# Tuning a nanobody against a Streptomyces cyclophilin-like fold protein

The target was a protein with a cyclophilin-like fold from Streptomyces.

Target sequence: MKVALRVGDTTTQATLTDNATARAFATTLPVTVEMSDMLERELYGALPEPLPVAEKNRQTDYQAGQLVYWPPGPGLAVYYKHAGPPVPAPGMVVLGTIDGGLDAFTGHDGTAKVTIDRTG

Starting nanobody: QVQLVESGGGLVQPGRSLRLSCAASGYTFSINVMAWYRQAPGKQRELVASIYVGGVTNYADSVKGRFTISRDNGKNTVYLQMNSLKPEDTAVYYCNVNGRRYWGQGTQVTVSS

Folding the sequences together gives this model.
């Protein structure tokens, strides 16, 4: 499943992973998340409602370009860089991968609105 | 302007405890992680402990079991409870928000017999 992420005047695309959390996330679209830069590596913002999580799918690993769900928030993050301290266990759930254009998620000093919707 | 004000440092004997506090103000973003760093003379600033939104904590190996980071519920204050202090904990301690490049003056912790 493909989704579009719009931040400012830039739109990027992502491909959602086939897991229960990502499928539940897809049913909430369109969504606008007010995000703030964390650790000069990600934009993070709160979701209004928690998503279902299978604990076996939580991981501390990530790659630049991943869209992830942070259960304790509950929150959504876009990683644009792999840097800084490790993600604490038990970690987060990967929802998908952004196809390119990660510069759109950098350089935000205050909050940035990220709107996510299905393509088509 | 983001302002970070650390307090609670001092000179103590090995084995004693200190509690550090830090208040953040002037930010235009949501604070999703708060952290303590320390810097000893001639060394690089290093991460000591962090606390993420939802209450998840992380610690440097050298302080695990001795230090506890905590945060006021939804407030802009972070604490570091430092127990069983050792001479190698001697440093200026700095708090940090969101891993951004905002730093306060820090608070000196000196552990000496």
């Amino acid at each position: 499943m493909k989704v579009a992420l719009r931040v400012g005047d830039t739109t990027t695309q992502a491909t959602l992973t086939d897991n229960a959390t990502a499928r539940a996330f897809a049913t909430t679209l369109p969504v606008t998340v007010e995000m703030s830069d964390m650790l000069e590596r990600e934009l993070y913002g709160a979701l209004p409602e928690p998503l279902p999580v299978a604990e076996k799918n939580r991981q501390t690993d990530y790659q630049a370009g991943q869209l992830v769900y942070w259960p304790p928030g509950p929150g959504l993050a876009v990683y644009y860089k792999h840097a800084g301290p490790p993600v604490p266990a038990p970690g987060m759930v990967v929802l998908g991968t952004i196809d390119g254009g990660l510069d759109a998620f950098t350089g935000h000093d205050g909050t940035a609105k990220v709107t996510i919707d299905r393509t088509g | 302007q983001v302002q970070l004000v650390e307090s609670g440092g001092g000179l103590v004997q090995p084995g004693r405890s200190l509690r550090l506090s830090c208040a953040a103000s002037g930010y235009t973003f949501s604070i999703n992680v708060m952290a303590w760093y320390r810097q000893a003379p001639g060394k690089q600033r290093e991460l000591v402990a962090s606390i993420y939104v939802g209450g998840v904590t992380n610690y440097a190996d050298s302080v695990k079991g001795r230090f506890t980071i905590s945060r006021d519920n939804g407030k802009n204050t972070v604490y570091l409870q430092m127990n069983s202090l050792k001479p190698e904990d001697t440093a200026v301690y700095y708090c940090n928000v969101n891993g951004r490049r905002y730093w306060g003056q820090g608070t000196q912790v000196t552990v000496s017999s």

The site on the target combined hydrophobic residues (Met38, Leu39, Tyr44, Trp70 and several loop prolines) with the acidic Asp37, Glu40 and Asp109 and the basic Arg41. The nanobody's first binding loop, CDR1, lay against target Ser36, Met38, Leu39, Tyr44 and Gly110. CDR2 reached across to Trp70, Pro72 and Pro88, while CDR3 met the stretch from Asp37 to Glu40, along with Asp109.

Residues are numbered sequentially along each chain, without an antibody numbering scheme. Each design was made from, and compared with, the best one so far, called the reference. All structures and binding effects described here were computed, and none was measured.

## 1. F29A+G99D

F29A+G99D made predicted binding much weaker. Binder Phe29 had rested on target Gly110, and binder Gly99 had grazed Leu39 and Glu40. The variant could not be placed reliably, so its contacts were unknown. Losing the ring or putting an acid near Glu40 could each have been costly.

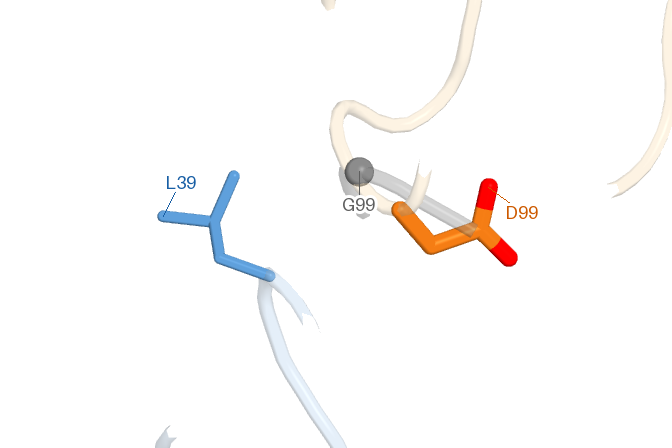
G99D, overlaid on the reference pose near target Leu39, with the old side chain in gray, the new one in orange and the target in blue. Here and below, any dashes link polar atoms that lie close in one sampled model; the text goes by what most predictions agree on, which may be fewer bonds.

## 2. Y52R

Y52R was expected to hurt badly. In CDR2, Tyr52 had packed against target Met38 and Pro88. Arginine kept the Pro88 contact, lost Met38 and brought a positive charge close to target Arg41. Lost packing and charge repulsion probably both contributed.

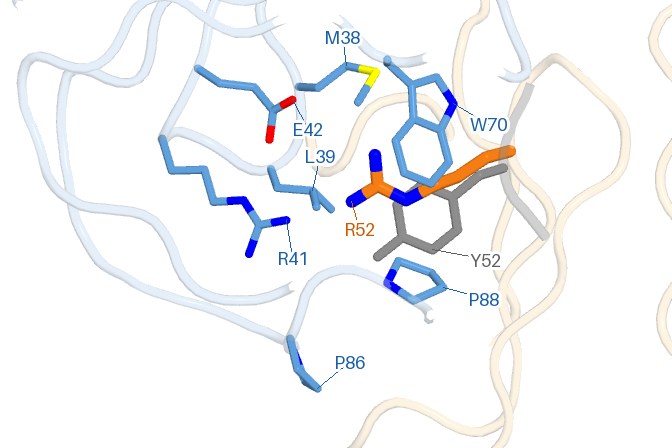
Y52R among target Met38, Arg41, Trp70 and Pro88.

## 3. V33F+R101N

With V33F+R101N, predicted binding was stronger, and this design became the reference. Binder Phe33 lay against target Met38 and Leu39, as valine had. In CDR3, Asn101 only brushed target Glu40, giving up arginine's salt bridge, and binder Phe29 left Gly110. The larger ring may have covered the hydrophobic pair better, but neither mutation was tested alone.

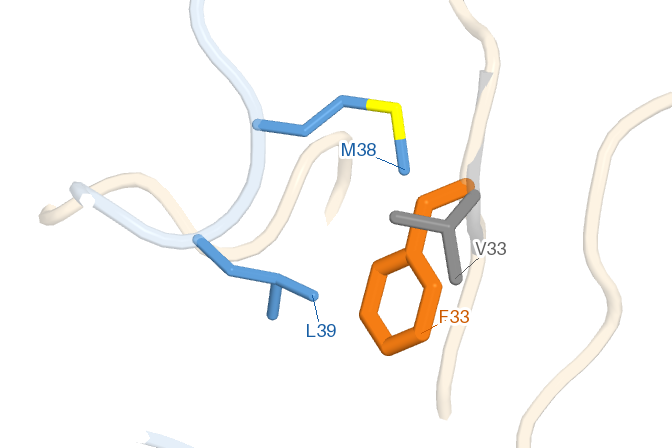
V33F beside target Met38 and Leu39.

## 4. Y52F+R100L

Predicted binding was far weaker after Y52F+R100L. In the reference, binder Tyr52 touched target Met38, Trp70 and Pro88, while binder Arg100 formed salt bridges with Asp37 and Asp109. The mutations removed a hydroxyl and a positive charge together, and no dependable pose emerged to suggest which mattered more.

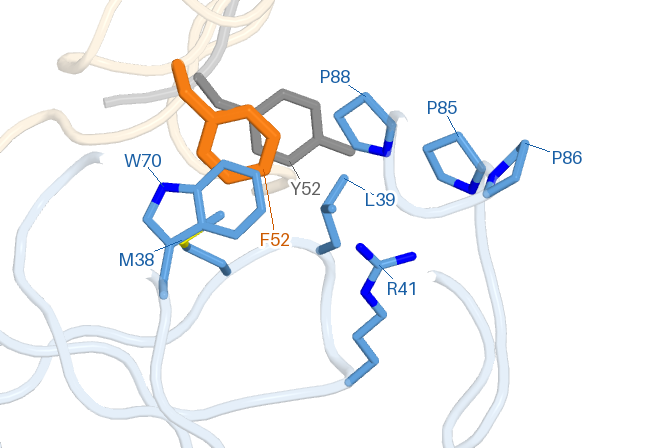
Y52F, overlaid on the reference pose near target Met38, Trp70 and Pro88.

## 5. N32F

N32F alone was expected to hurt greatly. In CDR1, Phe32 kept asparagine's contacts with target Met38 and Tyr44 and added Ser36, but the nanobody shifted. Binder Ser30 lost its backbone hydrogen bond to Ser36, and binder Arg100 lost its packing and salt bridge with Asp37. The ring seemed to fit only at the expense of other interactions.

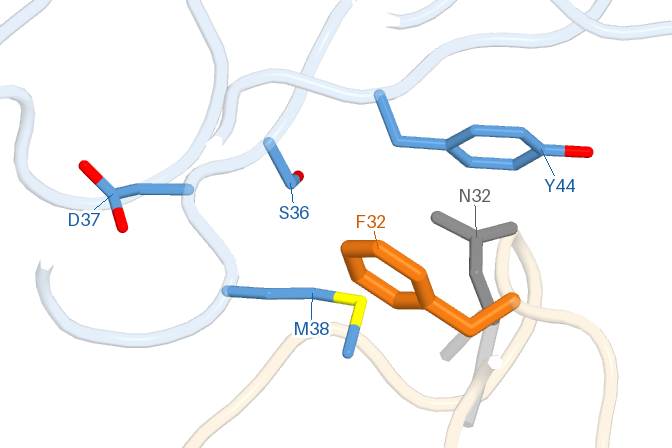
N32F with target Ser36, Asp37, Met38 and Tyr44.

## 6. R100K+Y102W

R100K+Y102W left predicted binding about the same, and the reference was retained. In CDR3, Lys100 preserved the salt bridges to target Asp37 and Asp109 and added one to Glu40, whereas Trp102 lost tyrosine's hydrogen bond to Asp109. Binder Phe29 returned to Gly110. Gains and losses may have cancelled, with lysine supplying the charge that arginine had.

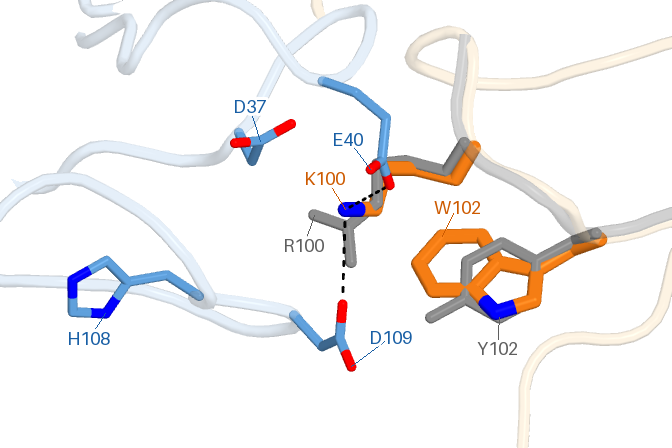
R100K+Y102W near target Asp37, Glu40, His108 and Asp109.

## 7. S30R+R100G

The pair S30R+R100G weakened predicted binding. Binder Arg30 scarcely reached target Ser36, where serine had made a backbone hydrogen bond. Binder Gly100 had no side chain to pair with Asp37 and Asp109 and made no lasting contact. Either loss of polar interactions could have explained the result.

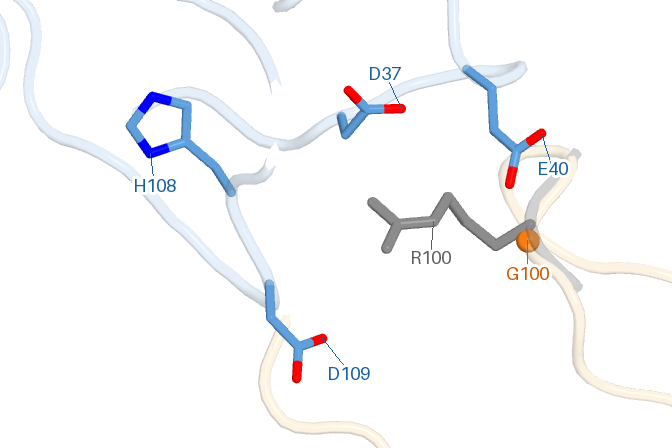
R100G near target Asp37, Glu40, His108 and Asp109.

## 8. F33Q+Y52T

F33Q+Y52T was expected to hurt severely. The binder's Phe33 and Tyr52 had together covered target Met38, Leu39, Trp70 and Pro88. With smaller, polar side chains in place of both rings, the prediction settled on no trustworthy arrangement. This hydrophobic surface was probably left without a suitable partner.

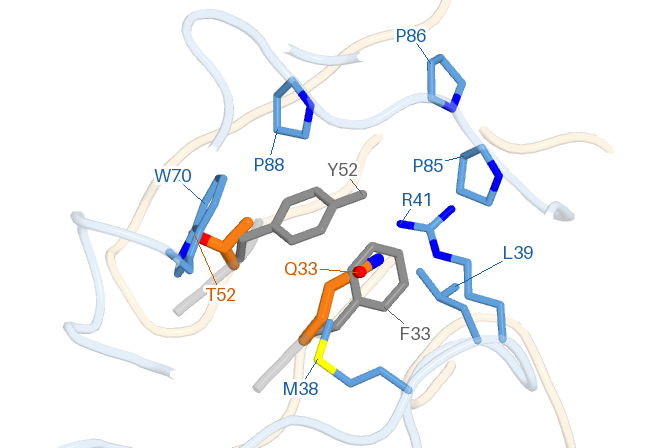
F33Q+Y52T, overlaid on the reference pose around target Met38, Leu39, Trp70 and Pro88.

## 9. G55D+N58D

G55D+N58D was expected to help, and both CDR2 mutations were carried forward. Position 55 had no stable target contact before or after. Binder Asp58 packed against target Pro88, where asparagine had only skimmed Pro86 and Pro88. Closer packing may have contributed, but the contacts did not explain why added negative charge would be favored.

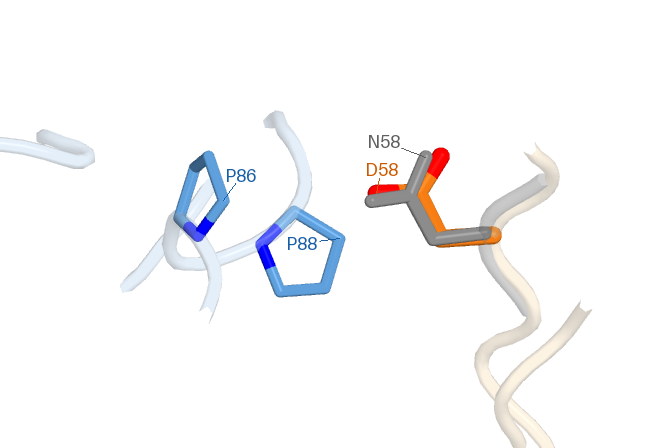
N58D beside target Pro86 and Pro88.

## 10. V53P

V53P strengthened predicted binding and gave the next reference. In CDR2, Pro53 kept valine's packing against target Tyr44 and its backbone hydrogen bond to Trp70, and also packed against Trp70. Proline restricts the backbone, so it may have held the loop in a suitable shape.

Elsewhere, binder Asn98 gained a hydrogen bond to the backbone of target Asp37. Binder Arg100 traded its Asp37 salt bridge for a renewed one with Asp109 and a hydrogen bond to that residue's backbone, while binder Asn32 left Met38.

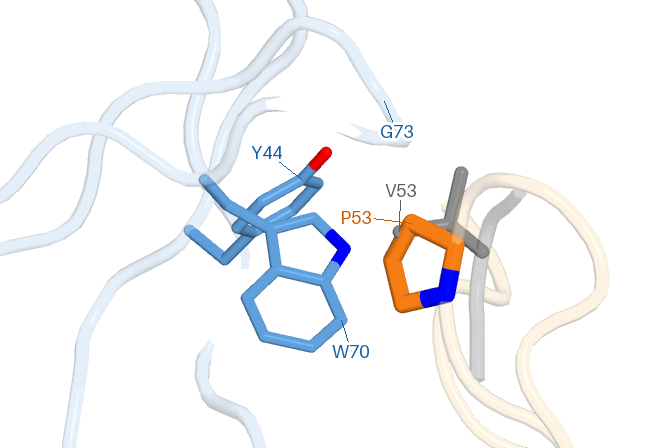
V53P with target Tyr44, Trp70 and Gly73.

## 11. N32P+G99Y

N32P+G99Y gave much weaker predicted binding. Binder Pro32 touched target Met38 instead of Tyr44, and Tyr99 found no steady partner. The binder's Ser30 lost its hydrogen bond, its Pro53 stopped packing against Trp70, and its framework residue Leu47 left target Pro85. New contacts, including a salt bridge from binder Arg100 to Glu40, apparently did not compensate.

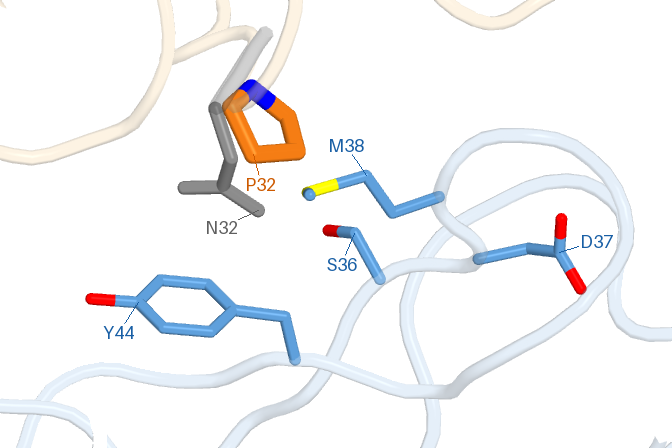
N32P with target Ser36, Asp37, Met38 and Tyr44.

## 12. F29M+S30G

Predicted binding was weaker with F29M+S30G. Binder Met29 touched target Gly110, as Phe29 did in this reference, and also Ser36. Gly30 kept the backbone hydrogen bond, which needs no side chain. The cost may have arisen in CDR3, where Asn98 and Arg100 lost their hydrogen bonds to the backbones of target Asp37 and Asp109, respectively.

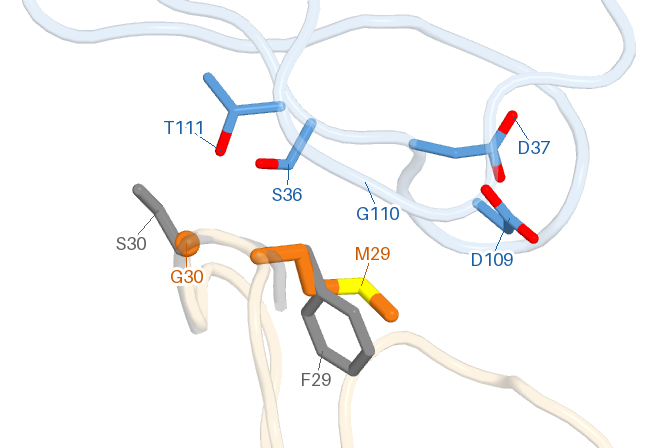
F29M+S30G near target Ser36, Gly110 and Thr111.

## 13. F29I+N32G

F29I+N32G was expected to hurt a great deal. Binder Ile29 lost hold of target Gly110, and Gly32 gave up Tyr44 for a faint contact with Met38. The binder also lost Ser30's hydrogen bond, Tyr52's contact with Met38 and Pro53's packing against Trp70. Despite some new contacts elsewhere, CDR1 seemed to have loosened and disturbed CDR2.

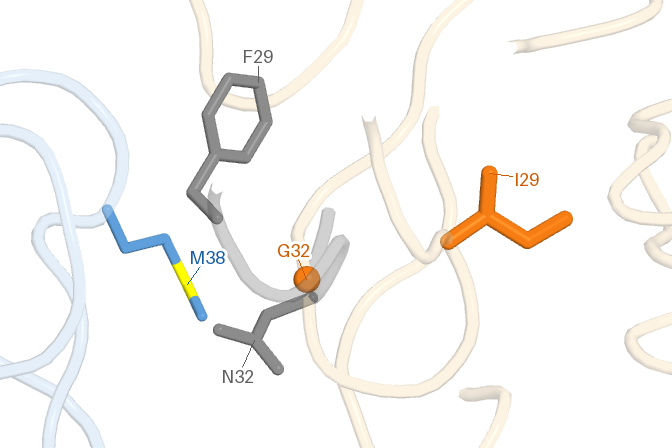
F29I+N32G near target Met38, with the old binder overlaid on the new pose.

## 14. N32Y+N98M

After N32Y+N98M, predicted binding was far weaker. Binder Asn98 had hydrogen-bonded to the backbones of target Asp37 and Leu39, but methionine kept neither bond. Binder Tyr32 met Met38 in place of Tyr44. The whole pose moved, and the binder's Phe29, Ser30 and Leu47 lost their contacts. Either larger side chain could have caused the displacement.

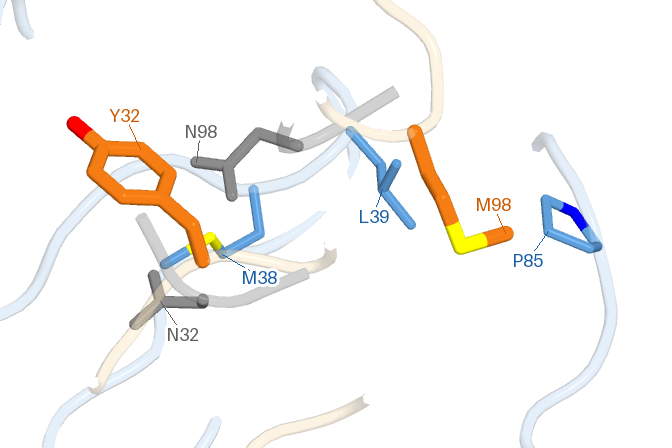
N32Y+N98M near target Met38, Leu39 and Pro85, with the old binder overlaid on the new pose.

## 15. N32Q+N98D

N32Q+N98D was expected to hurt. Binder Asp98 kept the backbone-to-backbone bond with target Leu39 but lost the bond to Asp37, plausibly because aspartate lacks asparagine's side-chain donor. Binder Gln32 touched both Met38 and Tyr44, yet Ser30's hydrogen bond disappeared again and CDR2 repacked. Even these chemically modest mutations rearranged the interface.

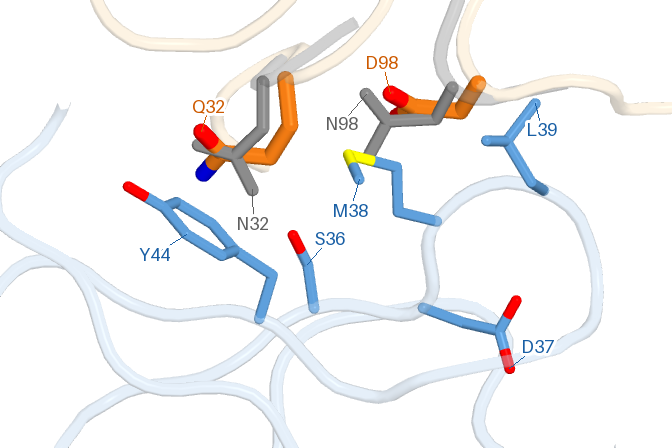
N32Q+N98D with target Ser36, Asp37, Met38, Leu39 and Tyr44.

## 16. F33W

F33W made no appreciable difference to predicted binding, so Phe33 stayed. The binder's tryptophan lay against the same target residues, Met38 and Leu39. The position appeared to accept either aromatic ring, with no reward for extra size.

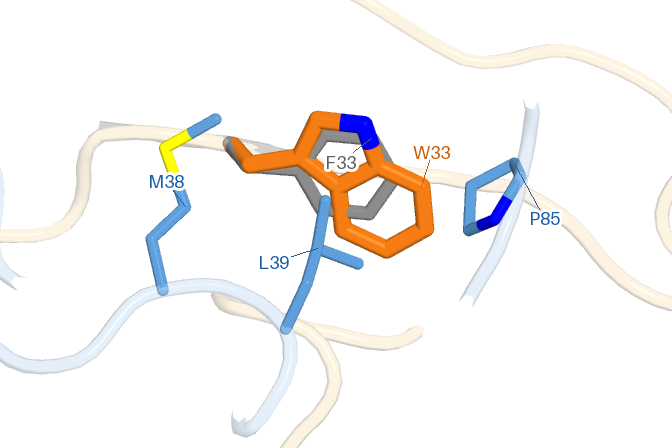
F33W beside target Met38, Leu39 and Pro85.

## 17. G99L

G99L on its own weakened predicted binding. In CDR3, leucine packed against target Leu39, which glycine had only grazed. However, binder Tyr52 lost target Met38 as binder Pro53 gained it. The added bulk may have disturbed packing that was worth more than the new contact.

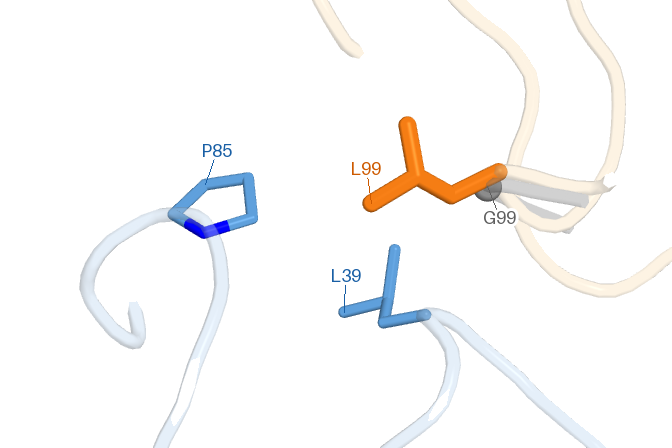
G99L beside target Leu39 and Pro85.

## 18. F29T

The single mutation F29T was expected to hurt. Binder Thr29 still touched target Gly110, binder Asn32 gained a hydrogen bond to Ser36, and binder Arg100 gained a salt bridge with Asp37. As in design 12, though, CDR3 lost its bonds to the backbones of Asp37 and Asp109. Phenylalanine may have supported that geometry indirectly.

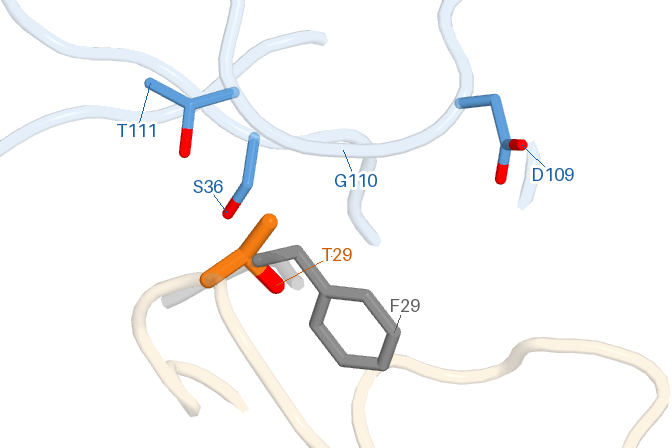
F29T near target Ser36, Asp109, Gly110 and Thr111.

## 19. S30P+G99L

S30P+G99L left predicted binding much weaker. Binder Pro30 packed against target Ser36 and Thr111 but lost the backbone hydrogen bond, perhaps because proline has no amide hydrogen. Binder Asn32 bonded to Ser36 instead. Binder Leu99 again met Leu39, and Tyr52 again left Met38. The drop exceeded that for G99L alone, suggesting that proline added its own cost.

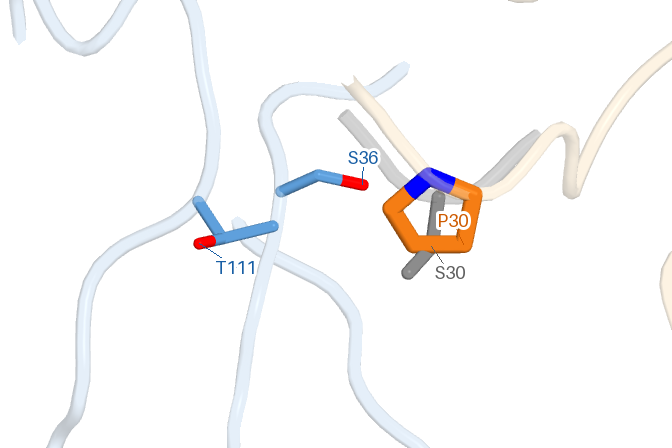
S30P beside target Ser36 and Thr111.

## The final design and what the target wants

The best design was design 10, carrying V33F+V53P+G55D+N58D+R101N. Its predicted binding was much stronger than that of the starting nanobody, and its interface was modelled with confidence.

Final sequence: QVQLVESGGGLVQPGRSLRLSCAASGYTFSINFMAWYRQAPGKQRELVASIYPGDVTDYADSVKGRFTISRDNGKNTVYLQMNSLKPEDTAVYYCNVNGRNYWGQGTQVTVSS

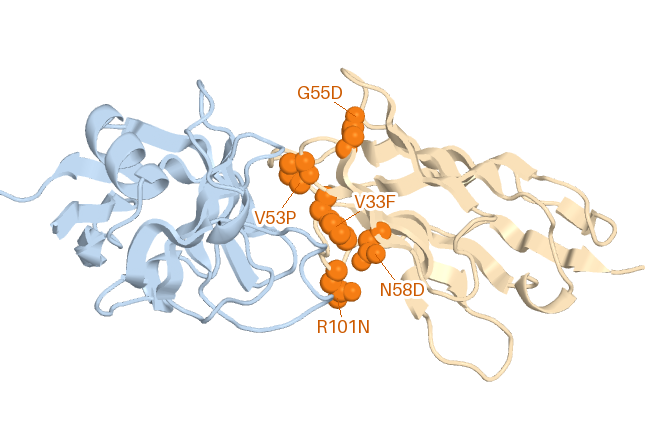
The whole final complex, with the target in pale blue, the binder in pale orange and the side chains that differ from the start as orange spheres.

The predictions favored rings over the target's hydrophobic surface: phenylalanine or tryptophan at binder position 33 against Met38 and Leu39, tyrosine at 52 against Met38 and Pro88, and proline at 53 against Tyr44 and Trp70. Binder Val56 and Leu47 added packing but were never varied. Aspartates at 55 and 58 were favored as a pair.

For the polar contacts, the predictions favored binder Asn98 bonding to the backbone of target Asp37 and Leu39, and a positive side chain at 100 facing Asp109. The salt bridge from binder position 101 was dispensable, at least alongside Phe33. In CDR1, they favored keeping Phe29, Asn32 and the backbone bond from Ser30 to target Ser36, a bond lost in every design that replaced Asn32.

The predictions argued against a positive charge at binder position 52 near target Arg41, proline at 30, and replacing Gly99. Several designs gained a contact at the mutated residue and still had weaker predicted binding, so a mutation was best judged by what happened across the whole interface.